# Variants of a nanobody against ribosomal protein uL18

The target was large ribosomal subunit protein uL18 from Aquifex pyrophilus.

Target sequence: MPRLKTRREKRLRRHKRIRKKVFGTPERPRLCVYRSLNHFYAQIIDDTIGHTLVSASTLDPEFEKITGKRGGKSIKDAEVVAEIIARRALEKGIKKVVFDRGGFKYHGKIKAFADKCREMGLEF

Starting nanobody, numbered sequentially along the chain: QLQLVESGGGLVQAGGSLRLSCTASGSIYAMGWFRQGPGKEREFVAYIRWDSGDTYYADSVKGRFTISRDNAKNTLYLQMNSLKSEDTAVYYCAARLSYWSTEGVWGKGTRVTVSS

Predicted structure:
Amino acid sequence: MPRLKTRREKRLRRHKRIRKKVFGTPERPRLCVYRSLNHFYAQIIDDTIGHTLVSASTLDPEFEKITGKRGGKSIKDAEVVAEIIARRALEKGIKKVVFDRGGFKYHGKIKAFADKCREMGLEF
Amino acid sequence: QLQLVESGGGLVQAGGSLRLSCTASGSIYAMGWFRQGPGKEREFVAYIRWDSGDTYYADSVKGRFTISRDNAKNTLYLQMNSLKSEDTAVYYCAARLSYWSTEGVWGKGTRVTVSS
């Protein structure tokens, strides 16, 4: 077994391993996120048919009912989107997902979103 | 504007092999093969992530079909071995342009007929 010599090589191997196997199935659909300058979006997708099963965003009417505003880019806003999409998913019987952070770093808004989804009952 | 050009379909005896290919003209997040048999709905066959090379297969083709890609040629392949009559279908190449959008680009399809 070849020995890894550098911290860089070990980090690259970890990154490759972490990014593997992100593919949504009916049994475990793909929970993915997208953020723009002023908005945060989430979808749960069945990749075997290319179909969005549930979605939520900071432009959702329910987001406006909860927050009193349209749009948002804060950590708290991402948590509200998480509450909405997790509830909608659970109502459709979707409990297990695979998380796709879309190349965004796992901290800040992305981490807060994921933590809230888990708190609401999604498993990933 | 992304275009997909498929080739490789044809008539083959049961137990035989065919190789499908699909060349894309632009940037790709993932590509895959779908098929539609006579009187049936279109179904997923195989999928590959373009950056990682990770592959996914429908249960009905595992062990018989192999999906692969050539990044330099921007070309997707499907090696189909041990073909059965139920594999008879029009095979569609499909490409997804981002991890986010469920909209994709479809080829026009290539017919595979497996005779007994």
């Amino acid at each position: 077994m070849p020995r890894l010599k550098t911290r860089r090589e070990k980090r690259l191997r970890r990154h490759k391993r972490i990014r593997k196997k992100v593919f949504g199935t009916p049994e475990r659909p793909r929970l993915c996120v997208y953020r723009s300058l002023n908005h945060f979006y989430a979808q749960i997708i069945d990749d075997t048919i290319g179909h969005t099963l549930v979605s939520a965003s900071t432009l959702d009417p329910e987001f406006e009912k909860i927050t009193g505003k349209r749009g948002g880019k804060s950590i708290k806003d991402a948590e509200v989107v998480a509450e909405i999409i997790a509830r909608r998913a659970l109502e459709k019987g979707i409990k297990k997902v695979v998380f796709d952070r879309g190349g965004f770093k796992y901290h800040g808004k992305i981490k807060a979103f994921a933590d809230k989804c888990r708190e609401m009952g999604l498993e990933f | 504007q992304l275009q997909l050009v498929e080739s490789g379909g044809g008539l083959v005896q049961a137990g035989g092999s065919l190789r499908l290919s699909c060349t894309a003209s632009g940037s790709i997040y993932a590509m895959g093969w779908f098929r539609q048999g006579p009187g049936k709905e279109r179904e997923f066959v195989a999928y590959i992530r373009w950056d990682s090379g990770d592959t996914y297969y429908a249960d009905s083709v595992k062990g018989r079909f192999t999906i692969s890609r050539d990044n330099a040629k921007n070309t997707l392949y499907l090696q189909m071995n041990s073909l059965k009559s139920e594999d008879t279908a029009v095979y569609y190449c499909a490409a997804r342009l981002s991890y986010w959008s469920t909209e994709g680009v479809w080829g026009k399809g290539t017919r595979v007929t497996v005779s007994s």

All structures and outcomes were computed rather than measured, each effect reflecting a comparison between predicted interfaces.

## 1. Arg49→Lys and Thr102→Ala

Binder Arg49, in the second complementarity-determining region (CDR2), grazed target Val22, while Thr102 in CDR3 rested against target Ile45 and Gly50. With lysine and alanine in their places, predicted binding was about unchanged, and the starting design remained the parent sequence, the basis for further edits.

Lys49 hydrogen-bonded to the backbone of target Arg19 and Val22, and Ala102 met target Ile45, His51 and Thr52. Contacts also formed elsewhere, but binder Tyr99 lost its packing against target Cys32 and Val33, so gains and losses may have cancelled.

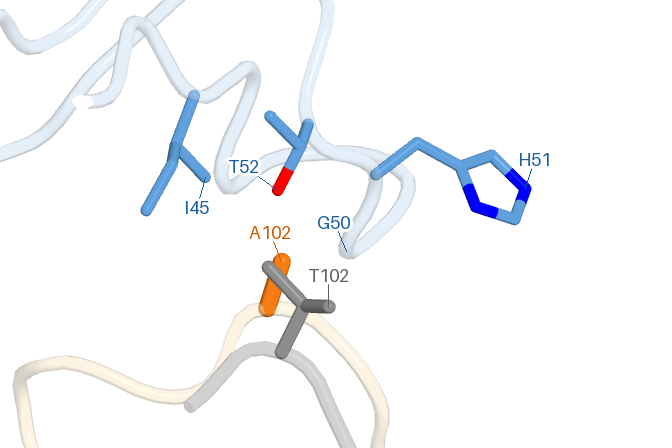
Thr102→Ala, with the old side chain in gray, the new one in orange, and target Ile45, Gly50, His51 and Thr52 in blue. Each close-up shows one of several predicted models, with close polar atoms joined by dashes; a bond that most other predictions lack is treated as absent in the text.

## 2. Trp100→Glu and Thr102→Pro

Trp100 in CDR3 lay across the target's strands, touching Cys32, Val33, Tyr34, Tyr41, Ala42 and Gln43, and its backbone hydrogen-bonded to Gln43. It became glutamate, and nearby Thr102 became proline. The mutant was computed to be roughly neutral and was not retained.

The nanobody adopted a different pose, in which Glu100 formed a salt bridge with target Arg19 and Pro102 had no stable partner. The tie therefore did not show that glutamate could fill the tryptophan's site.

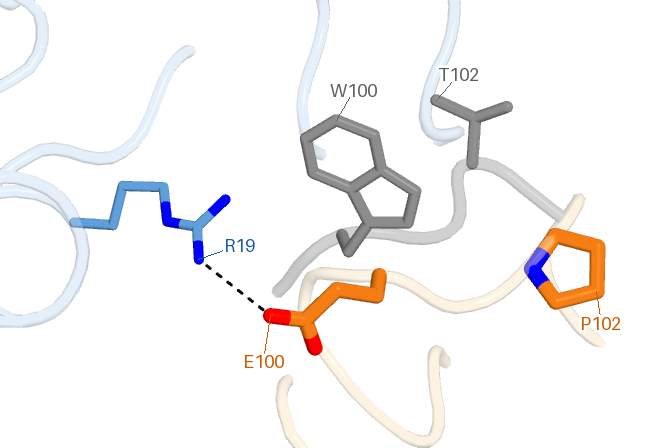
Trp100→Glu and Thr102→Pro near target Arg19, with the old binder superimposed on the new pose.

## 3. Trp100→Phe and Thr102→Ser

This mutant shrank both the ring covering the target's strands and the side chain beside target Ile45 and Gly50. Predicted binding was reduced, and the parent sequence was kept.

The nanobody could not be placed reliably, so no new contacts explained the result. Trimming both side chains may have removed too much packing, but neither edit could be blamed alone.

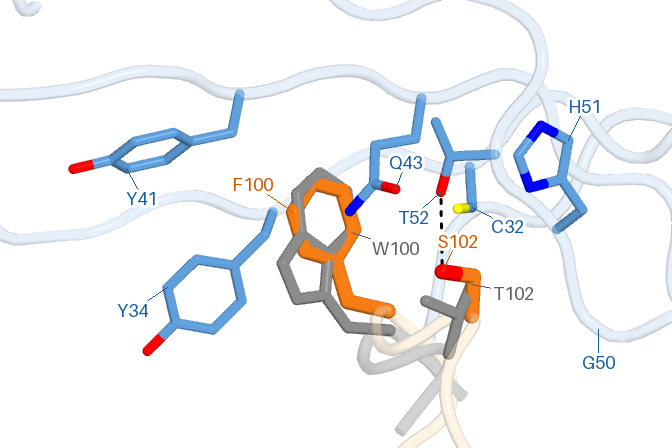
Trp100→Phe and Thr102→Ser, with target residues including Cys32, Tyr34, Tyr41, Gln43 and Thr52.

## 4. Tyr56→Trp and Thr102→His

Binder Tyr56, flanking CDR2, touched Phe23 in a target loop. It was enlarged together with Thr102, the neighbor of target Ile45 and Gly50. The pair made little difference to predicted binding and was set aside.

Trp56 spread over target Lys21, Val22 and Phe23, while His102 hydrogen-bonded to target Gln43 and lay against Ile45 and Thr52. Both rings apparently fitted, but wider contact brought no evident advantage.

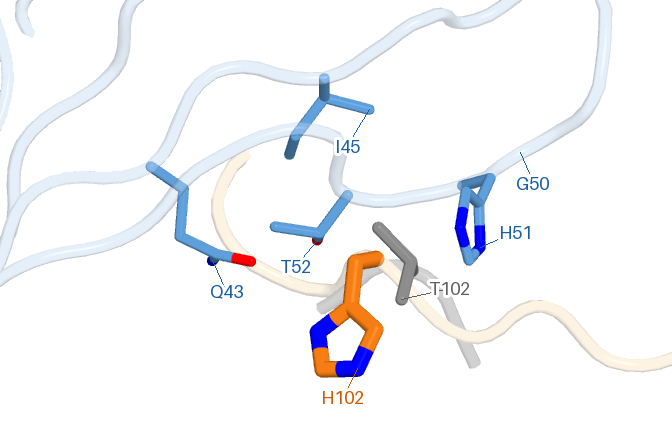
Thr102→His with target Gln43, Ile45, Gly50, His51 and Thr52.

## 5. Arg49→Lys and Gly104→Tyr

Arg49, in marginal contact with target Val22, again became lysine. Gly104, late in CDR3 and without a consistent target partner, became tyrosine. Predicted binding was greatly improved, and this mutant became the parent sequence.

Tyr104 hydrogen-bonded to the backbone of target Asp47 and lay against Gly50, whereas Lys49 still only brushed Val22. A target glycine leaves the main chain accessible to a flat ring, so the tyrosine offered a plausible explanation, although it was not tested alone.

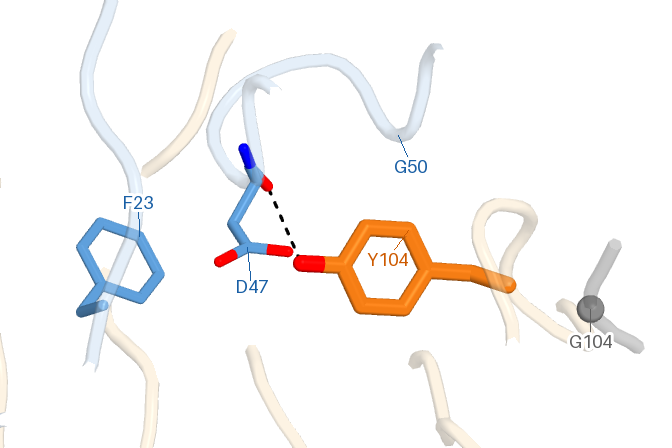
Gly104→Tyr with target Phe23, Asp47 and Gly50.

## 6. Thr102→His

In the new parent sequence, Thr102 leaned on target Thr52. Substituting histidine left predicted binding essentially unchanged, and threonine stayed.

His102 hydrogen-bonded to target Gln43 and Thr52 and touched Ile45 and His51. Meanwhile, binder Tyr99 exchanged a hydrogen bond with target Arg30 for one to the backbone of target Asp100. The added polar bonds may only have repaid the cost of displacing water.

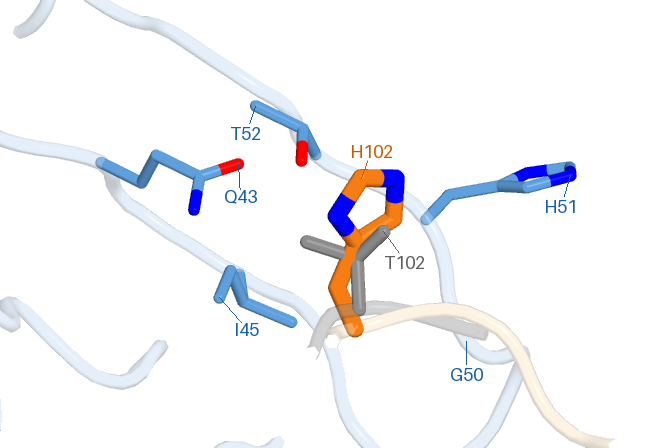
Thr102→His among target Gln43, Ile45, Gly50, His51 and Thr52.

## 7. Trp100→Glu and Thr102→Arg

Charged residues replaced Trp100, on the target's strands, and Thr102, beside target Thr52. The combination was computed to be strongly unfavorable and was dropped.

In the altered pose, Glu100 made no lasting contact and Arg102 hydrogen-bonded to the backbone of target Gly50. A carboxylate probably suited the largely nonpolar tryptophan site poorly, and this time the alternative pose did not compensate. The arginine may also have contributed.

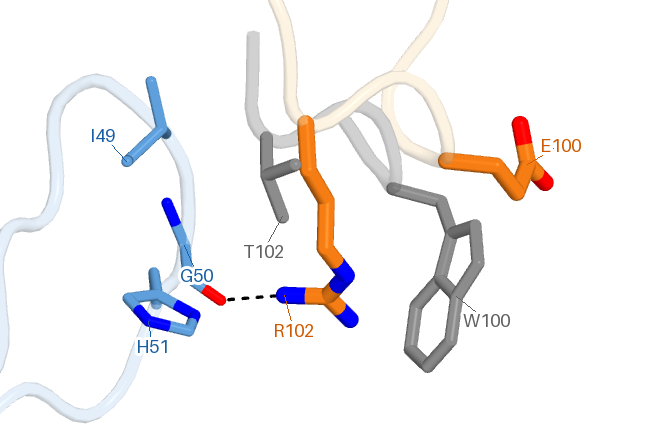
Trp100→Glu and Thr102→Arg near target Ile49, Gly50 and His51, with the old binder overlaid on the new pose.

## 8. Ser101→Ala

Ser101 in CDR3 made only glancing contact with target Arg30 and Ile45. Removing its hydroxyl had no appreciable effect on predicted binding, so the parent sequence stood.

Ala101 remained just within reach of target Arg30, and binder Tyr104 gained packing against target Asp47. The serine hydroxyl therefore seemed dispensable.

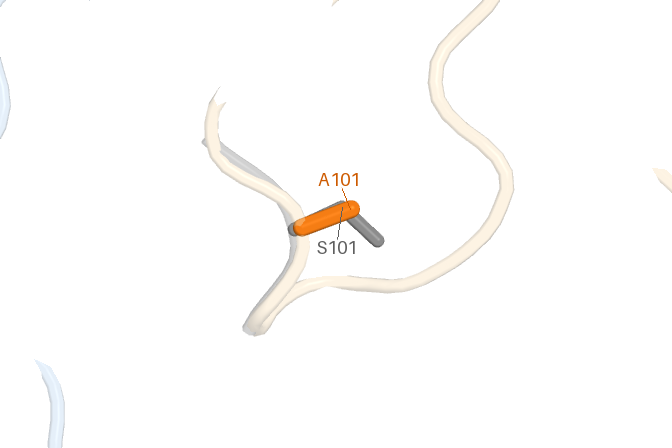
Ser101→Ala, with no target residue near enough to be drawn.

## 9. Tyr47→Thr and Thr102→Met

Binder Tyr47, at the approach to CDR2, sat against target Phe23, and Thr102 against target Thr52. Shortening the first and lengthening the second reduced predicted binding, and neither edit was kept.

The nanobody moved, with Thr47 hydrogen-bonding to the backbone of target Thr48 and Met102 reaching target Leu53 and Ile94. Lost aromatic packing at Phe23, the longer methionine, or both could have displaced it.

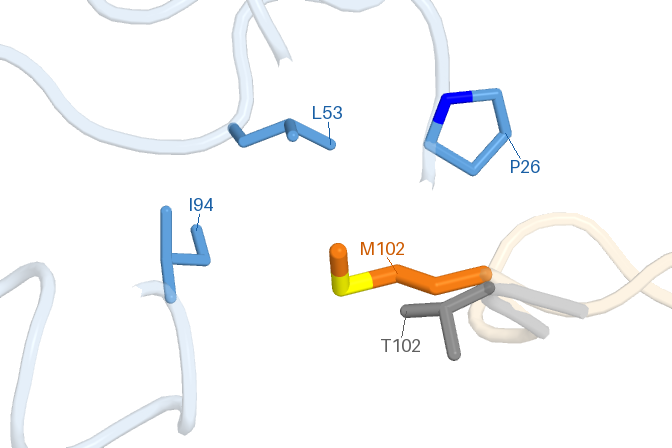
Thr102→Met near target Pro26, Leu53 and Ile94, with the old binder superimposed on the new pose.

## 10. Trp100→Met

Trp100, which spanned target Cys32 to Tyr34 and Tyr41 to Gln43, was changed alone to methionine. Predicted binding was sharply reduced, and the edit was rejected.

No dependable pose emerged. Hydrophobicity alone appeared insufficient, perhaps because a flexible chain could not cover the strands as a rigid, flat ring did.

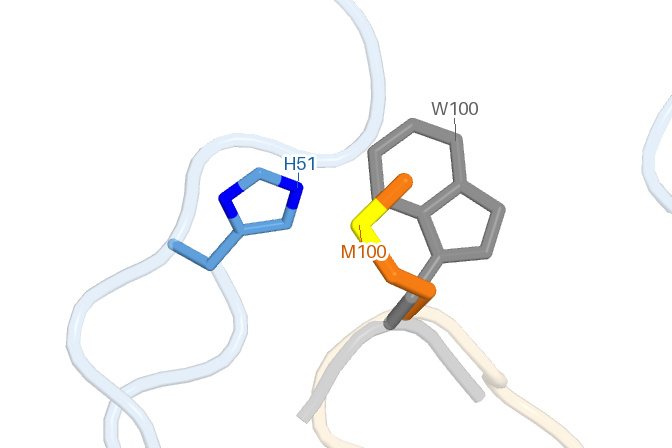
Trp100→Met and target His51, with the old binder overlaid on the new pose.

## 11. Trp100→Ser

Serine replaced the same tryptophan, removing the ring that met target Tyr34, Tyr41 and their neighbors. This edit was computed to be highly unfavorable, and tryptophan was retained.

The nanobody's placement was again uncertain. Serine could in principle make the same backbone hydrogen bond to target Gln43, so the loss pointed to the importance of side-chain packing.

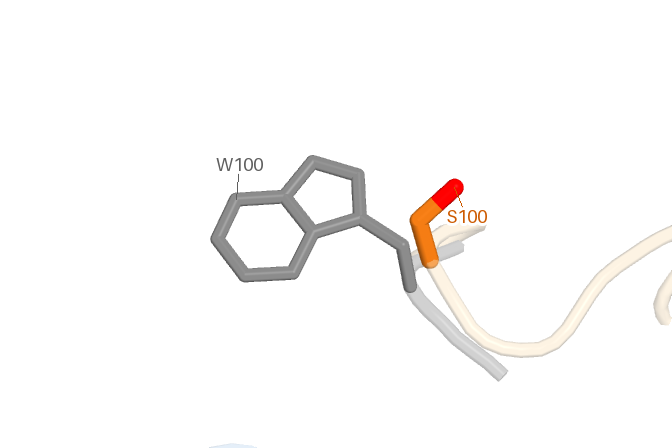
Trp100→Ser, with the old binder superimposed on the new pose and no target residue close enough to show.

## 12. Tyr99→Glu

Tyr99 in CDR3 contacted target Cys32 and Gly102, hydrogen-bonded to the backbone of Val33, and used its own backbone to bond with Arg30. With glutamate there, predicted binding was greatly reduced, and the mutant was discarded.

Glu99 kept only the backbone bond to target Arg30. Glutamate presumably lacked the reach and surface of tyrosine, and new contacts from binder Tyr104 to target Asp47 and Ile49 did not make up the difference.

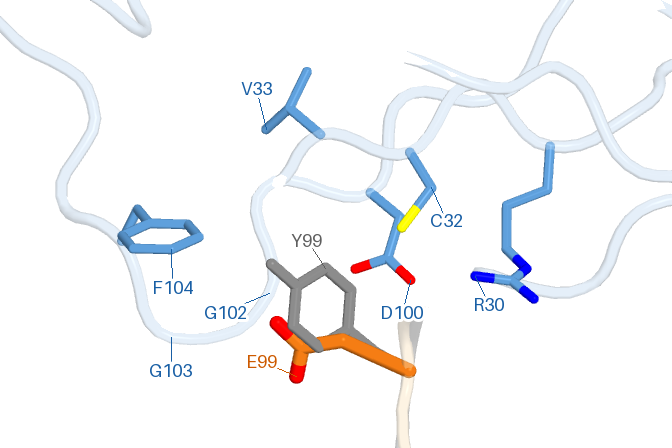
Tyr99→Glu with target residues including Arg30, Cys32, Val33, Asp100 and Gly102.

## 13. Ser101→Gln

Ser101, lightly touching target Arg30 and Ile45, was lengthened to glutamine. The edit was computed to be favorable and entered the parent sequence.

Gln101 merely skimmed target Arg30, so its direct contacts did not explain the gain.

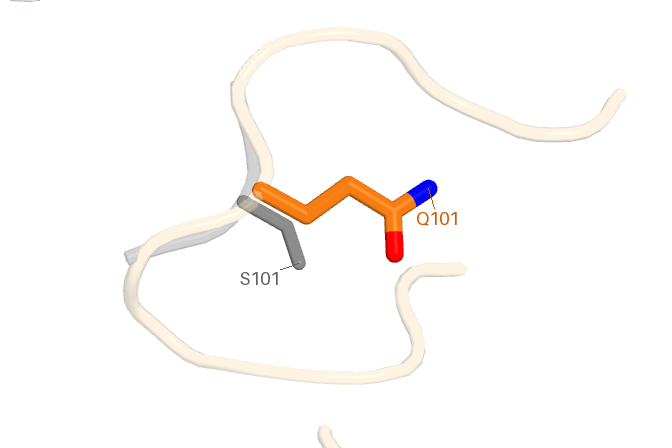
Ser101→Gln, with no target residue within drawing distance.

## 14. Trp100→Phe

Trp100, still covering the target's strands around Tyr34 and Tyr41, became phenylalanine, this time without an accompanying edit. Predicted binding was about unchanged, and the parent sequence kept tryptophan.

Phe100 preserved the backbone bond to target Gln43 and all the packing partners except Ala42. Binder Tyr56 gained a hydrogen bond to the backbone of target Lys20, and Thr102 traded target Gly50 for Ile45. A smaller aromatic ring thus seemed sufficient here, suggesting that the loss in mutant 3 involved Ser102 or the earlier background.

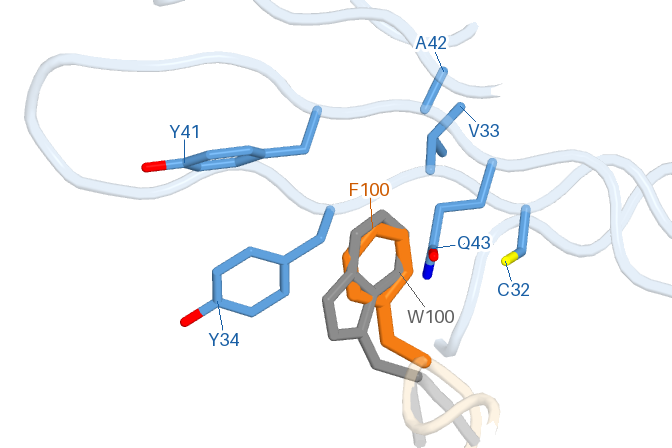
Trp100→Phe with target Cys32, Val33, Tyr34, Tyr41, Ala42 and Gln43.

## 15. Thr102→Ala

In the current parent sequence, Thr102 hydrogen-bonded to target Gln43 and Thr52 and lay along Gly50, His51 and Thr52. Shortening it to alanine improved predicted binding, and the edit was adopted.

Ala102 touched only target Ile45. Binder Tyr104 gained contact with target Ile49, Tyr99 exchanged its bond with target Arg30 for one to the Asp100 backbone, and Tyr56 lost target Val22. A small methyl group may have let CDR3 settle more comfortably. That benefit probably depended on context, since mutant 1 carried Ala102 without Gln101 or Tyr104 and showed no gain.

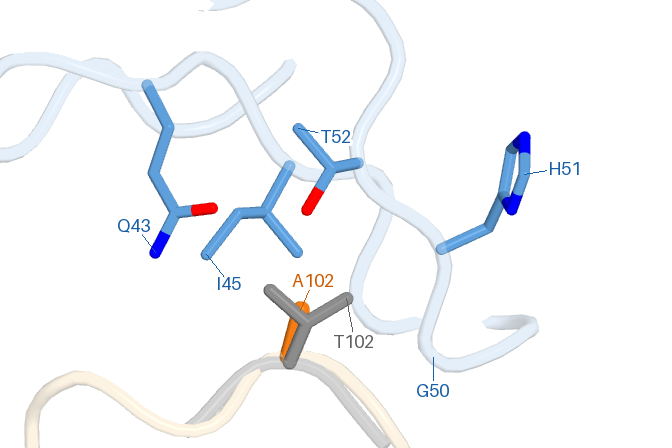
Thr102→Ala beside target Gln43, Ile45, Gly50, His51 and Thr52.

## The resulting design and the target's preferences

The best design combined Arg49→Lys, Ser101→Gln, Thr102→Ala and Gly104→Tyr. Its interface was modelled with confidence, and its predicted binding was greatly improved over the start.

Final sequence: QLQLVESGGGLVQAGGSLRLSCTASGSIYAMGWFRQGPGKEREFVAYIKWDSGDTYYADSVKGRFTISRDNAKNTLYLQMNSLKSEDTAVYYCAARLSYWQAEYVWGKGTRVTVSS

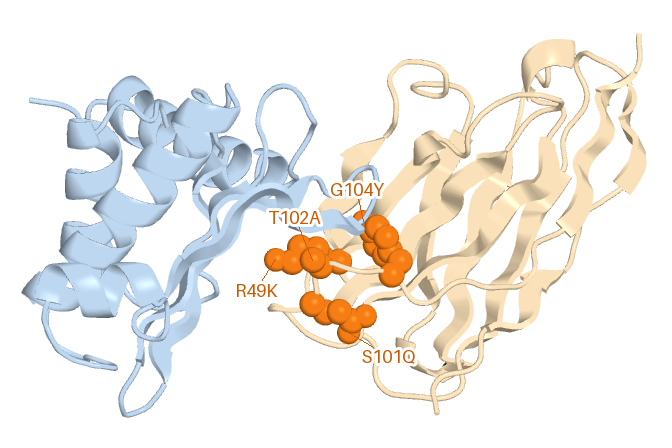
The whole final complex, with the target pale blue, the binder pale orange and the side chains that differ from the start as orange spheres.

The predictions favored an interface carried by aromatic residues in CDR3. Position 100 called for a flat ring across the target's strands, either tryptophan or, in a later background, phenylalanine. Tyrosine at 99 combined packing with hydrogen bonds to the target backbone, as did Tyr104, whose gain came jointly with Lys49. Between these rings, glutamine was preferred at 101, for unclear reasons, and alanine at 102 once the other edits were present.

Around this core, binder Phe44, Tyr47 and Tyr56 gathered at target Phe23, binder Phe34 and Phe44 met target Thr48, and binder Arg96 formed a salt bridge with target Asp47 despite lying near target Arg30. None of these was tested alone. The predictions argued against nonaromatic residues at 100, glutamate at 99, and threonine at 47 paired with methionine at 102. They favored preserving the aromatic packing, and gave no advantage to extra hydrogen bonds at 102.